The target, a BclA C-terminal domain-containing protein from Paenibacillaceae: MGTFLDQRSSMNASTTIAIAATTTPALFGDIGLQTQGVTGDGFGNNGSLIVDLAGTVGLSIVAPHTVTINVVRGSTIAGGTIIYTAVLPILSNISTIVSFNAQDLLAPAALLTQYTAFISGTGVAGVLLGTRIGPEAFWGVASQG

The starting design, a 63-residue minibinder: QAVTLSLRVPGPWNGRTARLMVRHGKELMREYARRNNRSFTPEQEDAMFEALLGPIVRRRMAQ

The predicted pose of the binder on its target:
Amino acid sequence: MGTFLDQRSSMNASTTIAIAATTTPALFGDIGLQTQGVTGDGFGNNGSLIVDLAGTVGLSIVAPHTVTINVVRGSTIAGGTIIYTAVLPILSNISTIVSFNAQDLLAPAALLTQYTAFISGTGVAGVLLGTRIGPEAFWGVASQG
Amino acid sequence: QAVTLSLRVPGPWNGRTARLMVRHGKELMREYARRNNRSFTPEQEDAMFEALLGPIVRRRMAQ
Repeated sequence: MGTFLDQRSSMNASTTIAIAATTTPALFGDIGLQTQGVTGDGFGNNGSLIVDLAGTVGLSIVAPHTVTINVVRGSTIAGGTIIYTAVLPILSNISTIVSFNAQDLLAPAALLTQYTAFISGTGVAGVLLGTRIGPEAFWGVASQG
Repeated sequence: QAVTLSLRVPGPWNGRTARLMVRHGKELMREYARRNNRSFTPEQEDAMFEALLGPIVRRRMAQ
């Protein structure tokens, strides 16, 4: 019933990213969505703004390992607002695509609202046990009402 | 390396909007594959769309 405002979708190159998971969050998604409402067709800009976000990350992980995904409104974890955190314990060796979805119900009305996605991993101290093998996707949809 | 596409056509949520979102996503995946010398089977495309868009479309279309 609501109004569709914007969709932004991105995918990164996958097979050239052989980056070990570390405790330092690594950016894998960066999109900007139009979150300003539409008037003039029976819909006001004062309805509830809803941002739906989804992503995938391809991973090859030697267990045991923990993978963390953070989705941020803003450009950095420290400077932005974390709107979604997933913690994924990896108990057996895997080579798979991990998917997630998140929702931002507090998005500001703006011509551009930035969302970023970060991945980090933990395992045996100082030992990196996994890689990002792709694909990496980060999609967002903005709606009103 | 990275491929980004936008679909910015404000309007009501309906079946046409959902079809445009799917077409847009398939276009992105095909451009990504072309730029990276990769291919996806139709089954891989469908699984990715279900993971990314399925819950979103169902939630918005159910309102």

The site lay mostly on the target's β-strands. It took in the N-terminal stretch from M1 to S14, the region around D52 to T56, and P135 to S143 near the C-terminus, along with loop residues such as Q36 and V38. All structures and binding effects here are computed predictions, and none is an experimental finding.

Each design was made from the best one so far, the reference, and compared with it. The starting binder, the first reference, could not be placed on the target with confidence.

With Q1→F at the binder's N-terminus and S6→W in its strand, the first design was predicted to bind less tightly. Both mutations traded a polar side chain for an aromatic one. The binder still had no reliable placement, so there were no contacts to explain the decline.

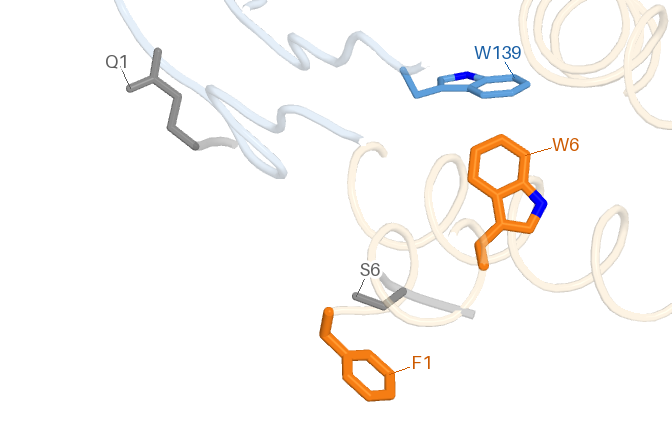
Q1→F and S6→W near target W139, with the old binder laid onto the new pose; old side chains are gray, new ones orange and target residues blue. Dashes in these pictures mark polar contacts in a single prediction; a bond that most other predictions lack is treated as absent in the text.

Next came V3→F and L5→F, both in the binder's strand, and the prediction was probably looser binding than the reference. The positions stayed hydrophobic but grew bulkier. With the pose unresolved before and after, the cause remained unclear.

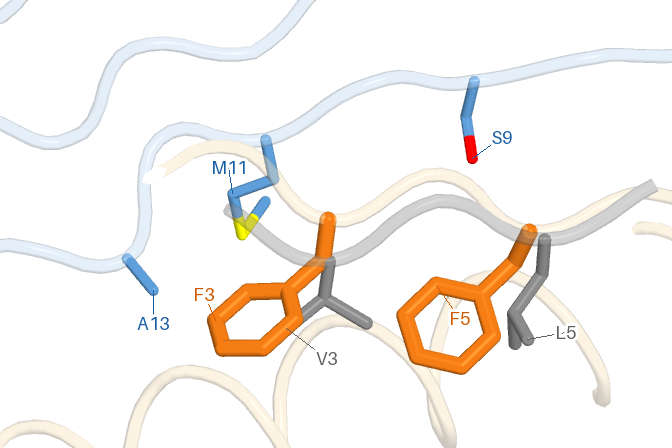
V3→F and L5→F, with target S9, M11 and A13.

The predicted affinity of the R8→T variant, set against the reference, came out behind. This took a long, positively charged side chain out of the binder loop that follows the strand. Neither version docked convincingly, so no particular interaction could be blamed.

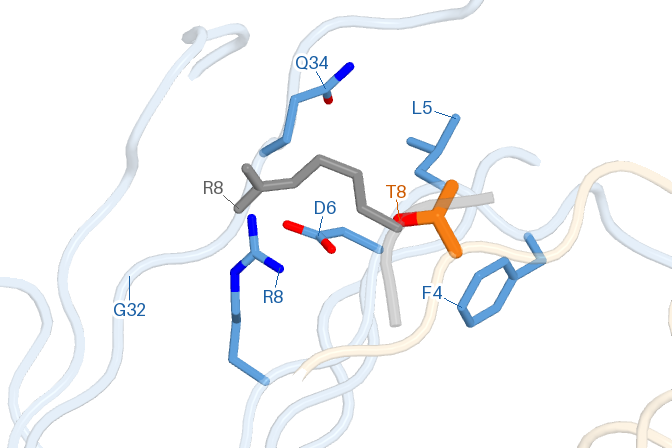
R8→T, with target F4, L5, D6, R8 and Q34.

The complex between the target and the L28→Q variant was modelled as weaker than the reference. Glutamine put a polar amide in place of a hydrocarbon side chain in the binder's first helix. The position may prefer something nonpolar, though there was no trustworthy pose to show why. The starting sequence remained the reference.

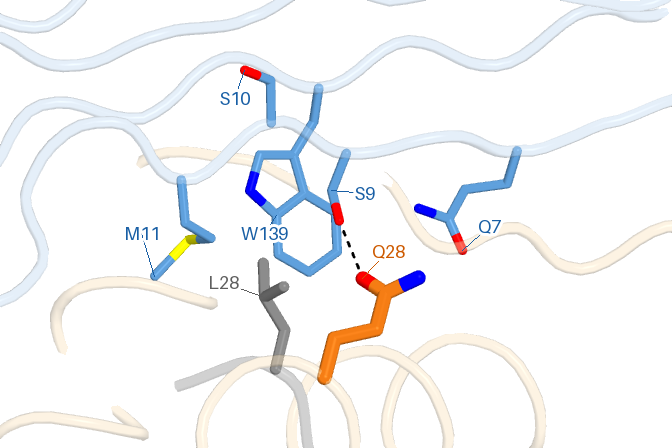
L28→Q, with target Q7, S9, S10, M11 and W139.

With P10→R in the binder's loop and Y32→W in its first helix, predicted engagement with the target likely intensified. A credible pose now appeared. Binder R10 hydrogen-bonded to the backbone of target L5 and Q36 and lay against target L5 and V38. Binder W32 nestled among target M11, N12, A13 and P135, with a hydrogen bond to the N12 backbone.

Arginine has hydrogen-bond donors that proline lacks, and tryptophan offers a broader ring than tyrosine along with an NH donor. Both plausibly suit a surface where exposed backbone sits beside nonpolar side chains. Their contributions could not be separated, and both were carried forward in the new reference.

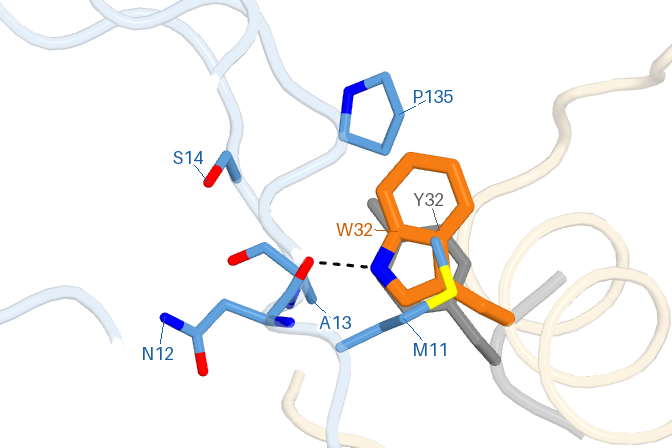
Y32→W, with target M11, N12, A13, S14 and P135.

With T17→V in the first helix, the binder appeared to hold the target more tightly in the prediction. Both residues rested against target F4. Valine is nearly the same shape as threonine, with a methyl in place of the hydroxyl, so the gain probably came from a more nonpolar surface against the phenyl ring. This design became the reference.

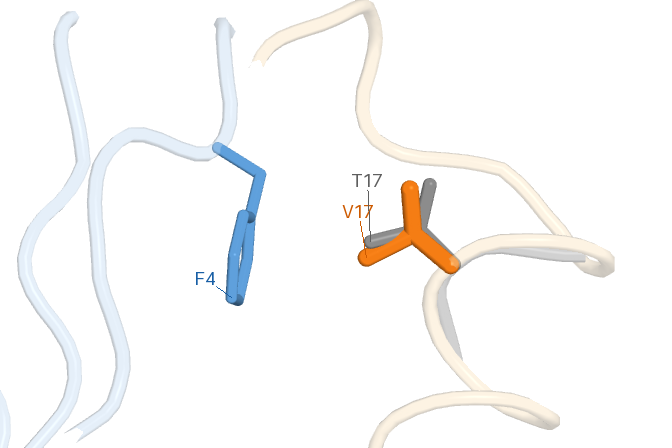
T17→V, with target F4.

The strand mutations T4→G and L5→N were, by prediction, probably far looser than the reference. Binder T4 had grazed target S9 and S10, whereas glycine brushed only S9. Binder L5 had paired backbone to backbone with target S9. Asparagine still hydrogen-bonded to that residue, but the backbone pairing was gone.

Farther away, binder L28 lost contact with target S9 and W139, and binder W32 no longer leaned on target N12. Glycine and asparagine are both poor strand formers, so a loosened strand may have shifted the helix too.

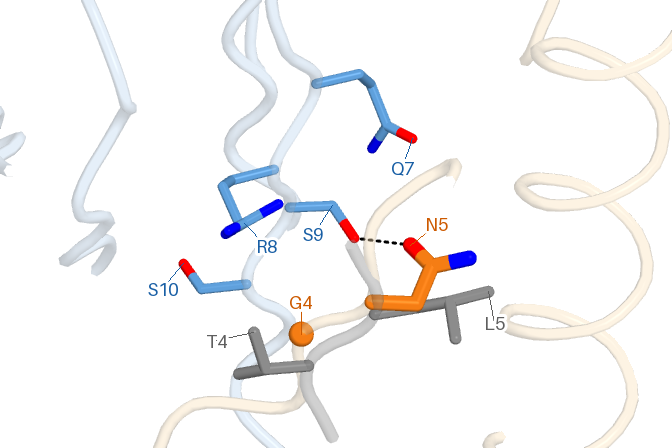
T4→G and L5→N, with target Q7, R8, S9 and S10.

For the variant with L5→Y in the strand and G11→P in the loop, computed affinity came out far behind the reference. The original residues had made backbone hydrogen bonds, binder L5 with target S9 and binder G11 with target F4. Afterwards no dependable pose remained. Proline lacks a backbone NH and cannot adopt many of glycine's conformations, which may have spoiled the pairing, although the larger tyrosine could also have been responsible.

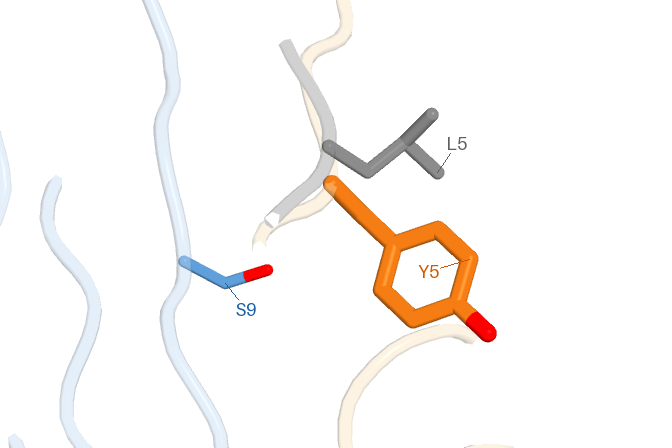
L5→Y, with target S9.

The complex carrying V3→Q in the strand and W13→L in the loop was predicted to be much weaker than the reference. Binder V3 had paired with the backbone of target M11. Binder W13 had covered target G2, T3, F4 and V141, hydrogen-bonded to S143 and paired with the G2 backbone.

The variant could no longer be placed reliably. Leucine has neither the reach of an indole nor its NH, and glutamine favors strands less than valine does, so either change could have mattered.

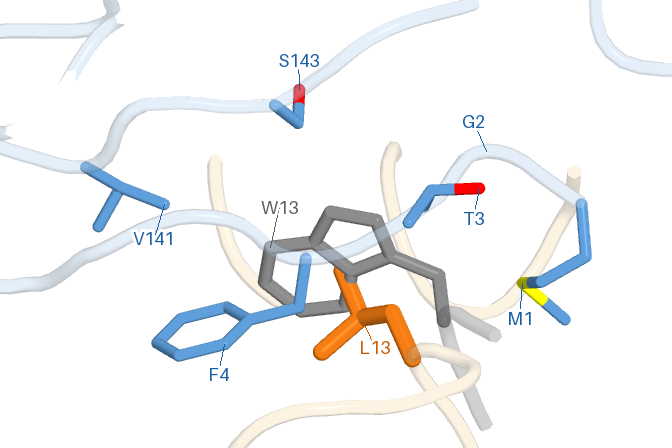
W13→L, with target M1, G2, T3, F4, V141 and S143.

Under W13→F in the loop and L52→M in the second helix, modelled engagement likely faded sharply. Binder F13 kept the backbone pairing with target G2 and touched F4, V141 and S143. It lost the packing against G2 and T3 and the hydrogen bond to S143.

Binder M52 retained all of leucine's neighbors, target A54, G55, T56, A137 and W139, and added F138. The lost contacts suggested that position 13 needed more than just an aromatic ring, but a more flexible side chain at 52 may have carried its own cost.

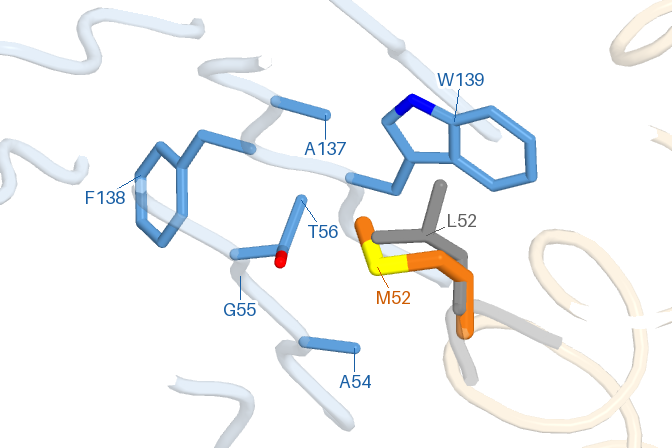
L52→M, with target A54, G55, T56, A137, F138 and W139.

With T4→N in the strand, the binder was predicted to bind about as tightly as before. Threonine had only skimmed target S9 and S10, while asparagine settled against S10. Binder A2 gained contact with target N12, and binder Q1 lost its backbone pairing with target A13. These small shifts may have offset one another, and the reference kept T4.

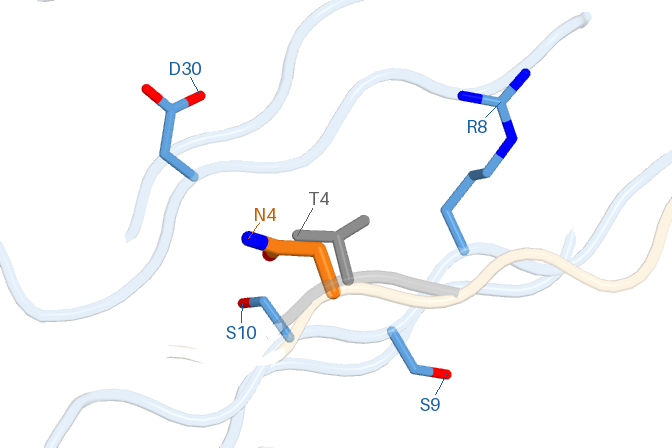
T4→N, with target R8, S9, S10 and D30.

Then came L52→R and I56→L in the second helix, with a prediction of probably much looser binding. Binder L52 had occupied the patch formed by target A54, G55, T56, A137 and W139, and binder I56 had touched target D52 and V141. The variant had no convincing pose. A charged arginine seems a poor match for that largely nonpolar patch, though the change at 56 was not tested separately.

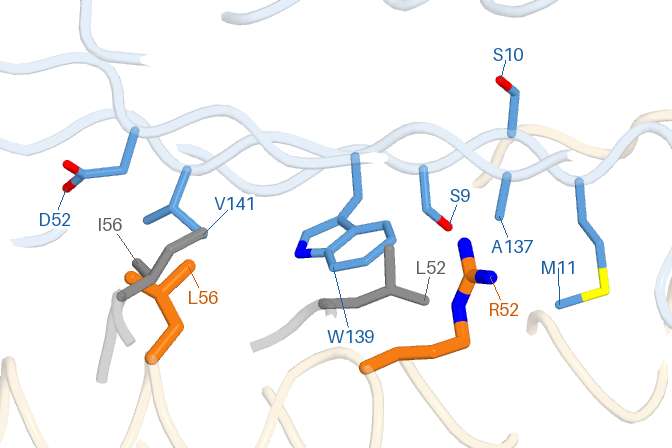
L52→R and I56→L, with target S9, S10, M11, D52, A137, W139 and V141.

The expected affinity of the variant with A2→R near the N-terminus and L28→V in the first helix came out ahead of the reference. Binder A2 had made only glancing contact with target S10 through A13. Arginine hydrogen-bonded to target S10 and the D30 backbone and lay along N12. Binder V28 kept leucine's contacts with target S9, M11 and W139 but gave up S10.

Nearby, binder T4 now touched and hydrogen-bonded to target S10, and binder H24 met target S9. Binder Q1 lost its pairing with target A13, binder R8 its salt bridge to target D6, and binder M21 its contact with target Q7. Arginine's reach and a smaller nonpolar residue at 28 may each have improved the fit. Both mutations passed into the new reference.

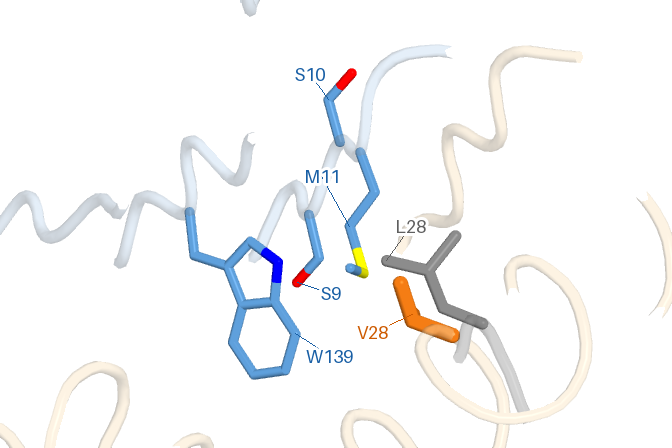
L28→V, with target S9, S10, M11 and W139.

The complex with R10→G in the loop and I56→L in the second helix was computed to be far weaker than the reference. Binder R10 had lain against target L5 and V38 and hydrogen-bonded to the Q36 backbone. Glycine merely brushed target F4 and V38, while binder L56 kept isoleucine's contacts with target D52 and V141.

Elsewhere, binder H24, M48 and A51 lost interactions with target S9, T56 and N101 respectively, and binder R8, M21 and W32 gained contacts with target Q34, Q7 and N12. Removing the arginine was the more visible loss, but leucine at 56 could not be cleared.

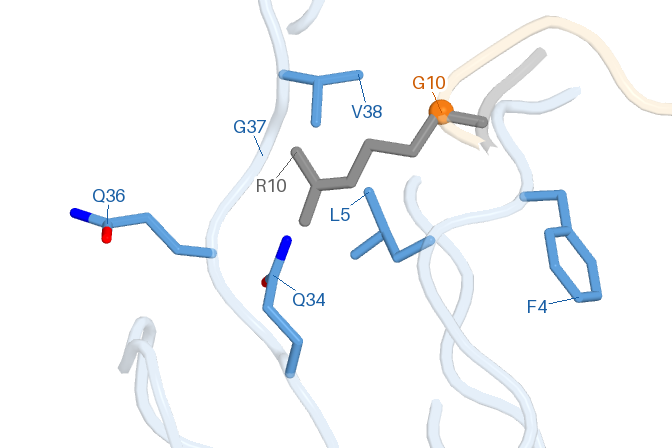
R10→G, with target F4, L5, Q34, Q36, G37 and V38.

For the variant combining W13→R in the loop with L52→A in the second helix, predicted engagement likely fell away steeply. Its placement became uncertain. Arginine can donate hydrogen bonds but probably could not reproduce the indole's fit over target F4 and V141. Alanine would fill little of the space that leucine had occupied beside target A137 and W139.

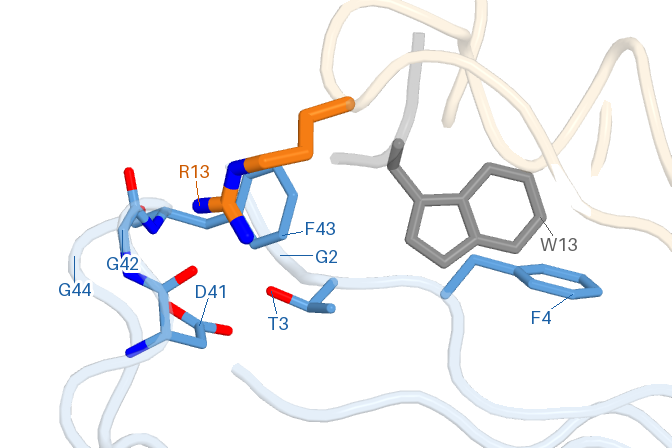
W13→R, with the variant laid onto the earlier design's pose, near target G2, T3, F4 and F43.

With L7→I in the strand and L52→R in the second helix, the binder was predicted to bind far less tightly. Binder L7 had touched target F4 and paired with the Q7 backbone, and binder L52 had sat in its patch beside target W139. Again no reliable pose was found. Both designs with arginine at 52 ended this way, pointing to the charge or bulk there, though each carried another mutation.

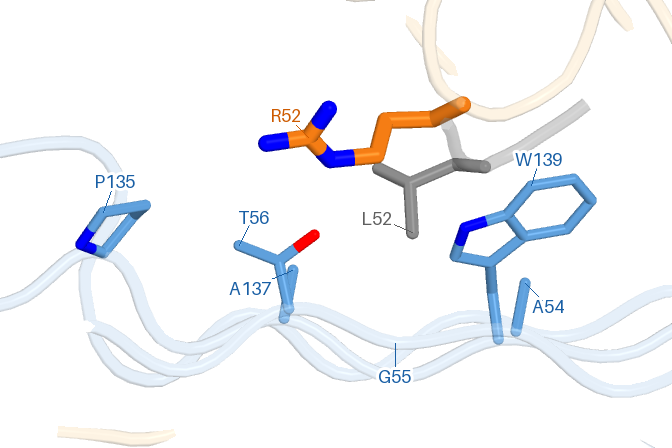
L52→R, with target A54, G55, T56, P135, A137 and W139.

The best design overall combined A2→R, P10→R, T17→V, L28→V and Y32→W. It had a confidently modelled interface and was predicted to bind far better than the start.

Its sequence: QRVTLSLRVRGPWNGRVARLMVRHGKEVMREWARRNNRSFTPEQEDAMFEALLGPIVRRRMAQ

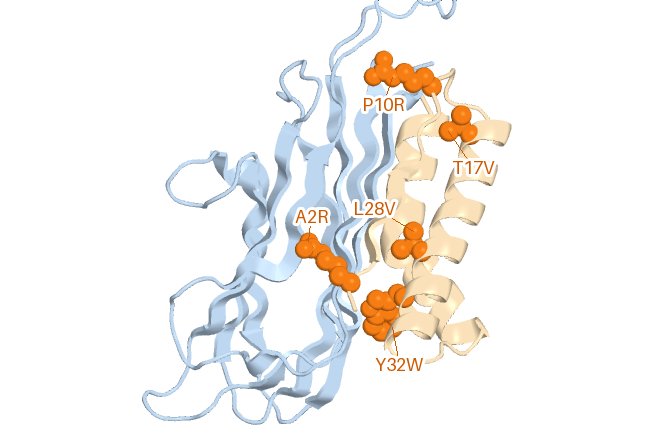
The whole final complex, with the target in pale blue, the binder in pale orange and side chains that differ from the start as orange spheres.

For this target, the predictions favor a binder that pairs backbones with the N-terminal stretch. Binder V3, L5, L7, G11 and W13 met target M11, S9, Q7, F4 and G2 in that way. Designs that put proline at 11, or asparagine or an aromatic at 5, fared worse, always alongside another mutation. Position 4 accepted either threonine or asparagine.

Around that strand, the predictions favor nonpolar cover for target F4 and W139. Valine at binder 17 was the one gain traced to a single mutation. The preferred set also included tryptophan at 13 over target F4 and V141, a compact hydrophobe at 28, tryptophan at 32 beside target M11 and P135, leucine at 52 against target A137 and W139, and isoleucine at 56.

Arginine appeared to belong where it could reach polar partners: at binder 2 and 10 for backbone hydrogen bonds, and at the unchanged 59 and 60 for salt bridges with target D52. The predictions argue against glutamine at 28 and, on the evidence of paired mutations, against stripping the side chain from 10, replacing W13, or putting a charged or much smaller residue at 52.